# Nanobody design against an ankyrin repeat protein

The target is an ankyrin repeat domain-containing protein from Gammaproteobacteria, possibly a single domain of it.

Target sequence: MTRPKEHGIGRFSALKTSIALGDLDSVVRLLGSEPLLDLEKSYLLDLAKLNNNAEIIKVLEALPVKKNETHK

Starting nanobody, numbered sequentially along the chain: QVQLQESGGGLVQAGGSLRLSCTTSGLTSNILTLSWFRQAPGEEREFVGAIWWSAGSTDYADSVKGRFTISRDNAKNTFYLQMNSLKTEDTAVYYCAALVYYRGGGSYVRDYWGQGTQVTVSS

A model of the two together, with the target as the first chain:
């Protein structure tokens, strides 16, 4: 029996791995599928800066983000 | 040599509508996102909305959700911001921006910006 893949959880984990490996091609592919939340972008950007990958930092800094509601 | 050019700005009464256009040229690689931003005098540039080019997904700032719609015409290399139910607080210079991914011997990302178009909403 085939279940739909869980979006978001798998993508975020794959993004973390790709950033740690410095794999810009994978990062771009994963980012192109749907928006990031503000908190997700902040976490991934910190990880990219820790790994000092200039192009991954650039793409994350330039990507528009979806803001969370502050009262929820 | 990527170029973005906004048009369609102007003066409009509150409650009215405008459609902004962003014409793109020189795009030869994968577009990640096309976005609209705005900046009112004395304020920081604010995200308005974006389209993820490959997926077609859109996202909008809460302040414009339900009133503004992004669409595109791939044949004309143009994307649009349809602004309905305009309010005086929508008065700003509106910018389009592209985030573009280039593949090659070394892959990289570039962002490109237009020069902006003024939208003024009067009461």
């Amino acid at each position: 029996m085939t279940r739909p893949k869980e979006h978001g959880i798998g993508r975020f984990s794959a993004l973390k791995t790709s950033i740690a490996l410095g794999d810009l091609d994978s990062v771009v592919r994963l980012l192109g599928s749907e928006p990031l939340l503000d908190l997700e972008k902040s976490y991934l950007l910190d990880l990219a800066k820790l790994n000092n990958n200039a192009e991954i930092i650039k793409v994350l800094e330039a990507l528009p983000v979806k803001k969370n509601e502050t009262h929820k | 040599q990527v170029q973005l050019q906004e048009s369609g700005g102007g003066l409009v009464q509150a409650g009215g509508s405008l459609r902004l256009s962003c014409t793109t040229s020189g795009l030869t690689s994968n577009i990640l996102t096309l976005s609209w931003f705005r900046q009112a005098p004395g304020e920081e540039r604010e995200f308005v909305g974006a389209i993820w080019w490959s997926a077609g997904s859109t996202d909008y700032a809460d302040s414009v959700k339900g009133r503004f719609t992004i669409s595109r015409d791939n044949a004309k290399n143009t994307f649009y911001l349809q602004m309905n139910s305009l309010k005086t607080e929508d008065t700003a210079v509106y910018y389009c921006a592209a985030l573009v991914y280039y593949r090659g011997g070394g892959s990289y990302v570039r962002d490109y910006w237009g020069q902006g178009t003024q939208v003024t909403v009067s009461s």

All structures and effects on binding described here come from computation, and none has been measured.

## The surface around target A62, L63 and P64

The first design combines D59T in CDR2 with L99F in CDR3, and predicted affinity is lower. In the starting nanobody, D59 lies against target K66, and L99 against target A62 and L63. Removing a negative charge beside a lysine could be costly, as could a rigid ring in place of leucine, but the variant cannot be placed reliably. The starting nanobody remains the parent sequence.

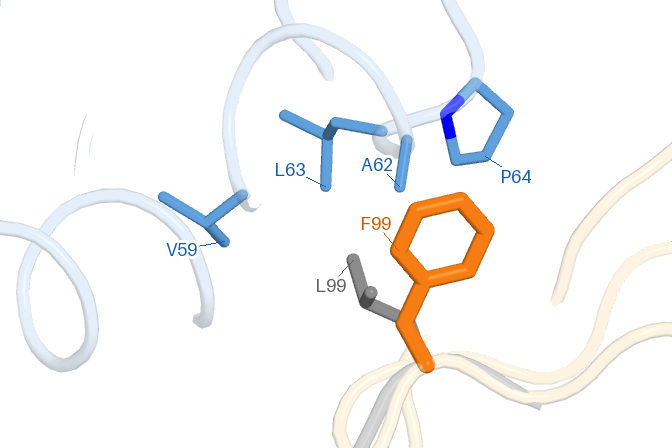
L99F near target V59, A62, L63 and P64, laid onto the parent's pose, with the old side chain gray, the new one orange and target residues blue. The close-ups each come from a single predicted structure, whose polar contacts are dashed; the text counts only contacts that most of the models share.

Together, W52S and L99R are predicted to diminish binding, and neither is kept. W52 in CDR2 hydrogen-bonds to the backbone of target L31 and covers target G32, P35 and P64. Serine is too small to span that surface, while arginine brings charge to a nonpolar contact. The modelled pose is uncertain, so these explanations are inferences.

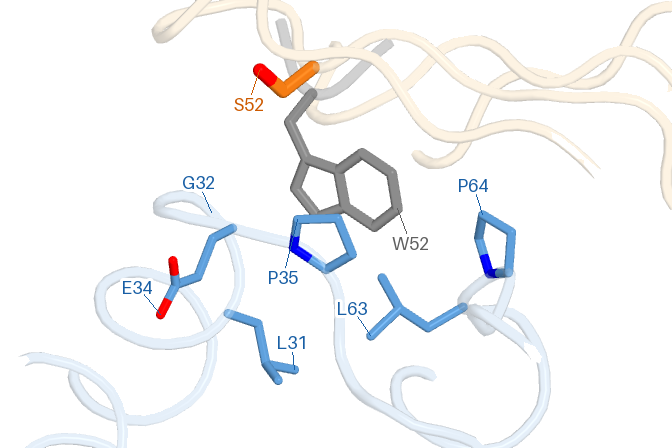
W52S, laid onto the parent's pose, among target L31, G32, P35, L63 and P64.

## CDR1, CDR3 and the target helices

With S35T in CDR1 and Y108N in CDR3, predicted affinity is about the same, and the parent sequence stays. S35 only grazes target P64, and threonine makes no lasting contact. Y108 leans on target E55, whereas N108 hydrogen-bonds to it through the binder's backbone, which suggests that the ring is dispensable. Binder W52 also loses touch with target G32.

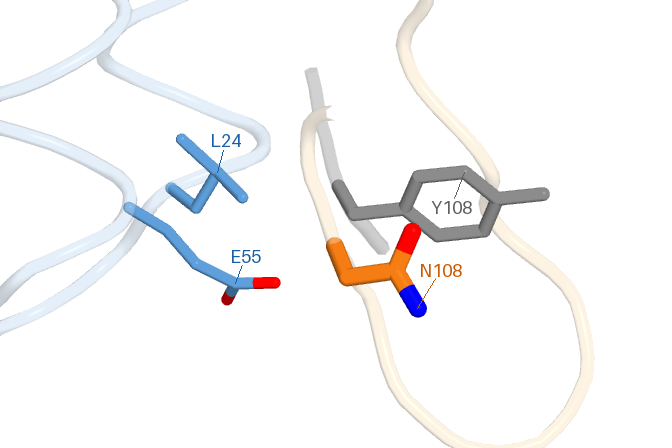
Y108N beside target L24 and E55.

A design carrying L32I and Y101R is less likely to bind, by the model, and is set aside. L32 in CDR1 rests on target V28. Y101 in CDR3 lies across target L24, D25 and V28 and hydrogen-bonds to D25. Arginine could pair with the aspartate but may replace the ring's flat surface poorly. No dependable pose is available to test that idea.

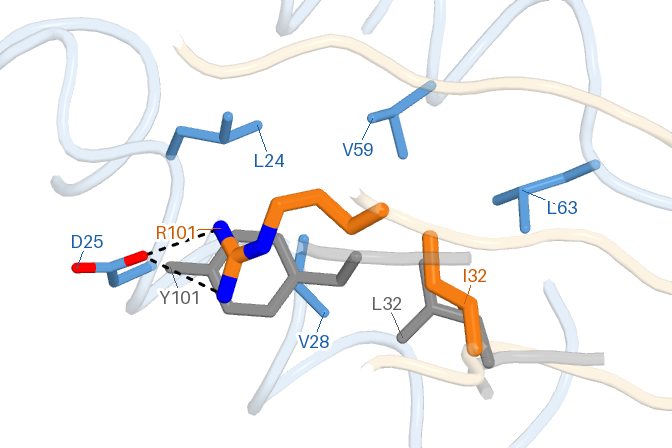
Y101R and L32I with target L24, D25, V28, V59 and L63.

The predicted effect of L99Y with S107P is negative, so both are dropped. Tyrosine adds bulk where L99 meets target A62 and L63. Proline removes the hydroxyl through which S107 can bond to target D25, and it constrains the CDR3 backbone. Where the variant sits is unclear, and either edit could be responsible.

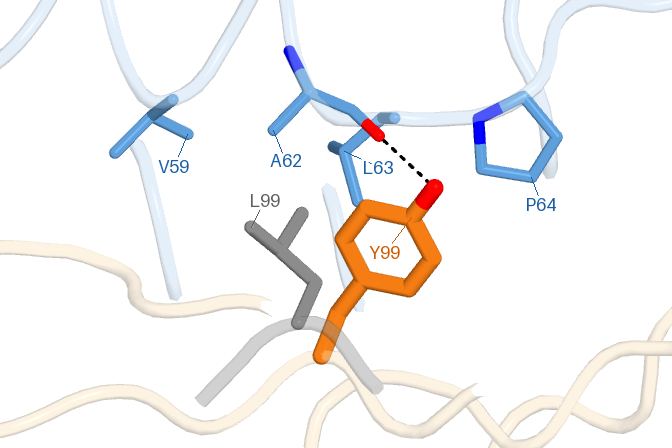
L99Y near target V59, A62, L63 and P64.

Two CDR1 edits, L32T and T33N, give lower predicted affinity and are not retained. The original residues touch target V28 and P64, respectively. Both replacements are more polar and plausibly suit these hydrophobic partners less well, although the model settles on no trustworthy arrangement.

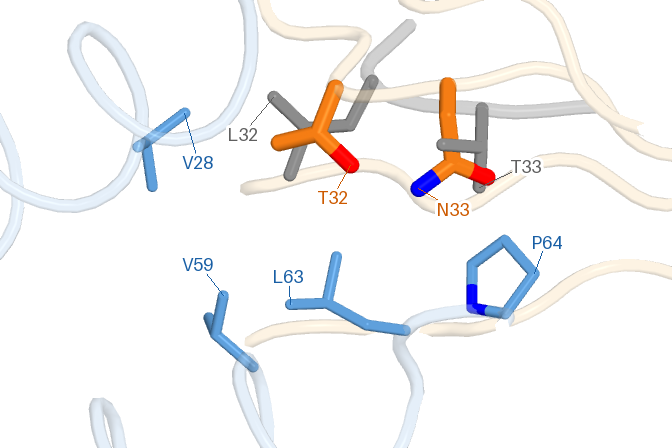
T33N and L32T with target V28, V59, L63 and P64.

Pairing L32K with Y108V is also predicted to diminish binding, leaving the parent sequence in place. Lysine puts a charge where leucine meets target V28, and valine shortens the side chain that reaches target E55. The pose is again unreliable. Isoleucine, threonine and lysine at binder position 32 all accompany losses, hinting that leucine's shape matters, but each comes with a second edit.

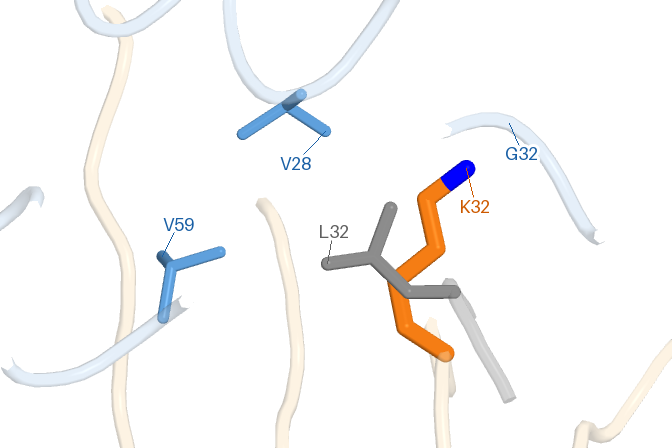
L32K near target V28, G32 and V59.

On its own, T33L leaves predicted affinity roughly unchanged and is not adopted. Leucine might seem a natural successor to threonine against target P64, but the variant's placement is too doubtful to show whether the contact survives.

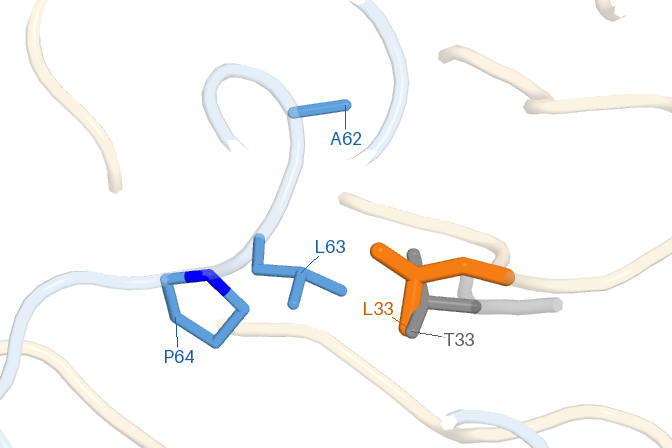
T33L beside target A62, L63 and P64.

## Target S33 and the region around D25

A55S in CDR2 and S107G in CDR3 are together predicted to boost binding. A55 only brushes target G32 and S33, whereas serine adds a hydroxyl and hydrogen-bonds to the S33 backbone. G107 gives up the serine's bond to target D25 and just skims target L24 and E55, while binder V109 gains a backbone hydrogen bond to target K58. The new bonds, perhaps helped by glycine's flexibility, seem to outweigh the lost one. This design becomes the parent sequence.

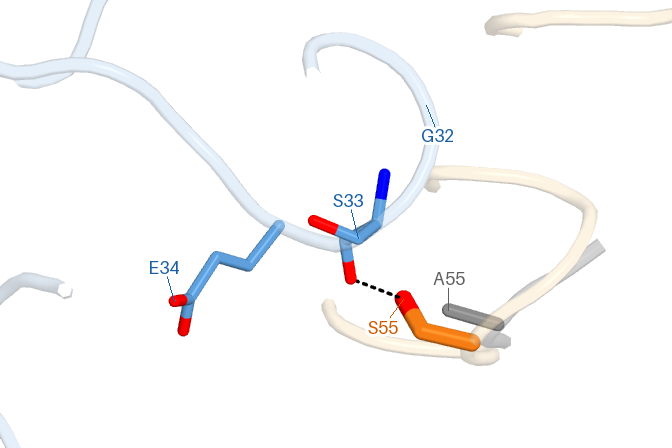
A55S next to target G32, S33 and E34.

Predicted affinity is higher again with S57L and Y101H, and both are carried forward. S57 in CDR2 has only marginal contact with target S33 and P35, while leucine finds hydrophobic partners in target P64 and V65. H101 preserves the tyrosine's contacts with target L24, D25 and V28, including the hydrogen bond to D25.

The pose also shifts. Binder T33, F47 and A50 leave target P64, and binder L32 reaches target V59. W52 now lies against target L31 and bonds to the backbone of target G32. The gain may reflect this rearrangement as much as either side chain.

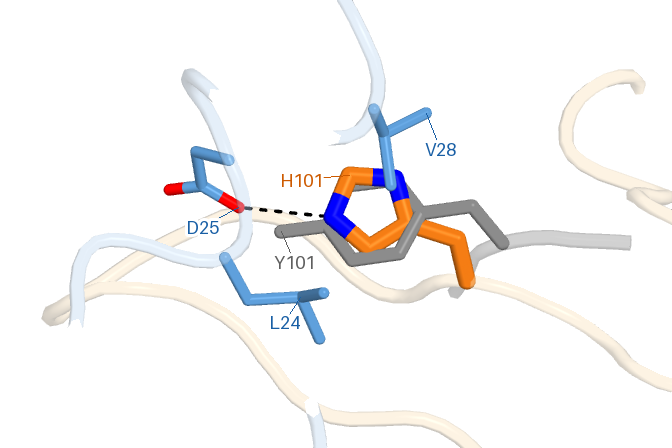
Y101H against target L24, D25 and V28.

With H101K and G106R in CDR3, the design is far less likely to bind, by the model, and the parent sequence stands. K101 still touches target L24 and V28 and forms a salt bridge with D25. R106 keeps the glycine's backbone bonds to target L24 and D25, adding a hydrogen bond to the target L21 backbone and contact with target G22. Binder L57 also reaches target P35.

However, binder R103 and G104 lose their hold on D25, and binder S54 loses its bond to the target G32 backbone. The added charges may disturb a loop already well fitted around the aspartate.

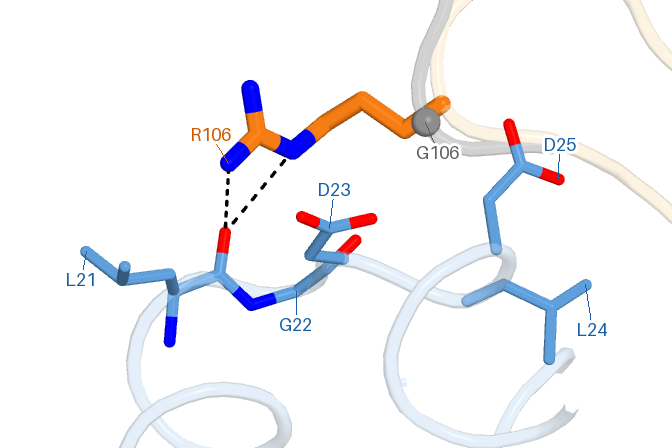
G106R alongside target L21, G22, D23, L24 and D25.

## The central patch and its rim

The single edit W52Y has a negative predicted effect and is discarded. Tryptophan spans target L31, L63 and P64 and hydrogen-bonds to the backbone of target G32. Tyrosine retains only L63 and P64, and a new contact between binder L57 and target P35 does not compensate. The larger indole, with its NH donor, appears better able to bridge the two sides of this patch.

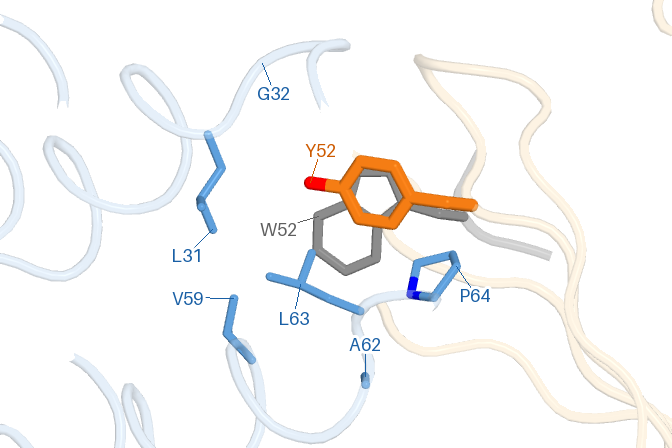
W52Y among target L31, G32, V59, A62, L63 and P64.

Combining L99F and Y108V makes predicted affinity far lower, so neither is kept. In this parent sequence, L99 lies along target K58, and Y108 makes only glancing contact with target L24 and E55. The variant has no credible pose. Every larger residue tried at binder position 99 accompanies a loss, which suggests limited room, though none is tested alone.

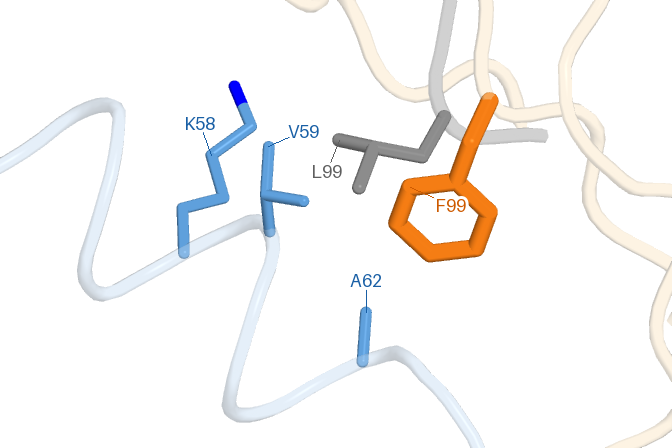
L99F near target K58, V59 and A62.

A50N in CDR2 with Y102F in CDR3 is predicted to boost binding, giving a new parent sequence. A50 has no consistent target contact, but asparagine reaches far enough to hydrogen-bond to the backbone of target A62. Binder position 102 remains at the fringe of target D25 with either ring. The new bond is the likelier cause, although the edits are not separated.

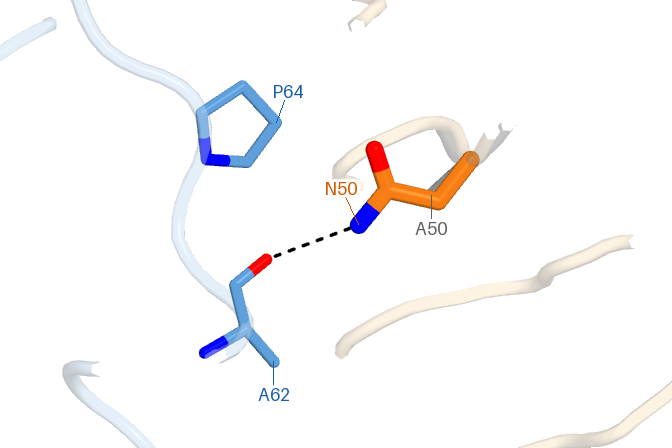
A50N beside target A62 and P64.

For S54Y alone, the predicted effect is positive, and the edit is retained. Serine in this CDR2 position bonds to the backbone of target G32 and touches target S33. Tyrosine forgoes the bond and lies over both residues. Glycine leaves the backbone exposed, so a broad ring may gain more there than a small hydroxyl does.

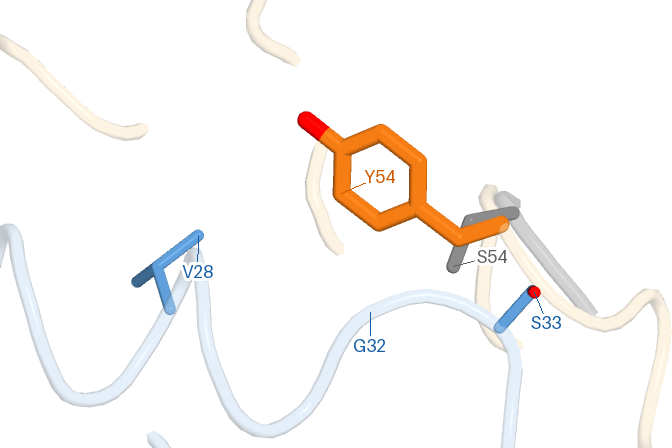
S54Y near target V28, G32 and S33.

W52F is predicted to diminish binding sharply and is not kept. Phenylalanine holds target L63 and P64 but loses the tryptophan's contacts with target L31 and V59, and it cannot supply the hydrogen bond to target G32. Binder Y54 also slips off target S33. As with tyrosine, a single ring seems insufficient here.

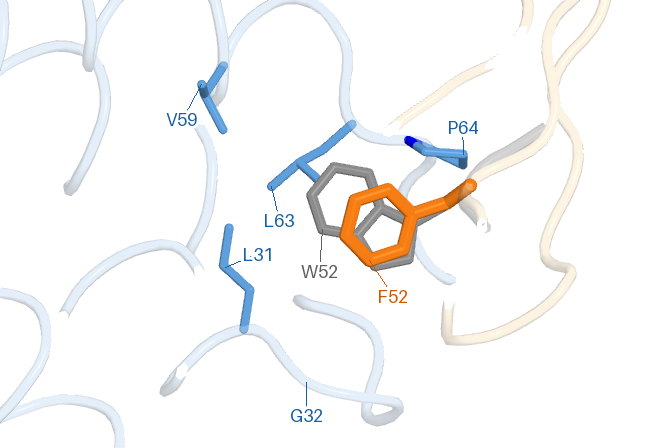
W52F among target L31, G32, V59, L63 and P64.

## The interface as a whole

The best design carries A50N, S54Y, A55S, S57L, Y101H, Y102F and S107G. Its predicted affinity is far higher than that of the starting nanobody, and its interface is modelled with confidence.

Its sequence is: QVQLQESGGGLVQAGGSLRLSCTTSGLTSNILTLSWFRQAPGEEREFVGNIWWYSGLTDYADSVKGRFTISRDNAKNTFYLQMNSLKTEDTAVYYCAALVHFRGGGGYVRDYWGQGTQVTVSS

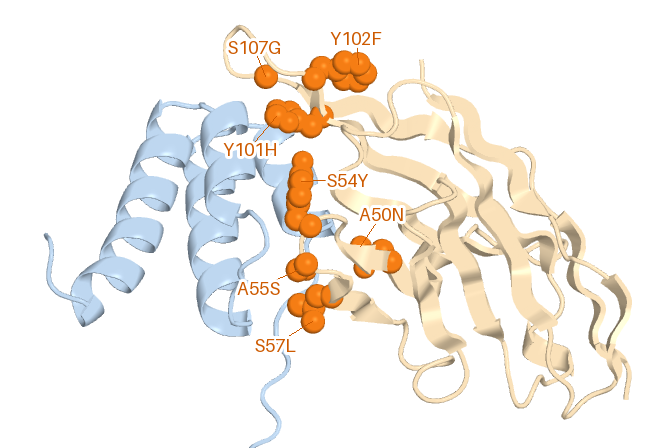
The complete complex, with the target pale blue, the binder pale orange and side chains that differ from the start as orange spheres.

The predictions favor a binder that covers the target's hydrophobic patch and bonds to the exposed backbone around it. The clearest preference is for tryptophan at binder position 52, spanning target L31, V59, L63 and P64 while bonding to G32. Nearby, they favor an aromatic ring at binder position 54 over target G32 and S33. With less certainty, since these edits come in pairs, they favor leucine at 57 against target P64 and V65, a hydrogen-bonding amide at 50 for target A62, and serine at 55 beside target S33.

Along the helices, the favored design keeps binder L32 against target V28 and V59, and binder L99 and V109 against target K58 and V59. Target D25 is held by a hydrogen-bonding ring at binder position 101 and by the backbones of binder G104 and G106. At the edges, binder D59 and D111 form salt bridges with target K67 and K58, respectively.

The predictions disfavor smaller side chains at binder position 52. On the evidence of paired edits, they also argue against replacing binder L32, enlarging binder L99, or putting long positive side chains at binder positions 101 and 106, even where a salt bridge with target D25 is on offer.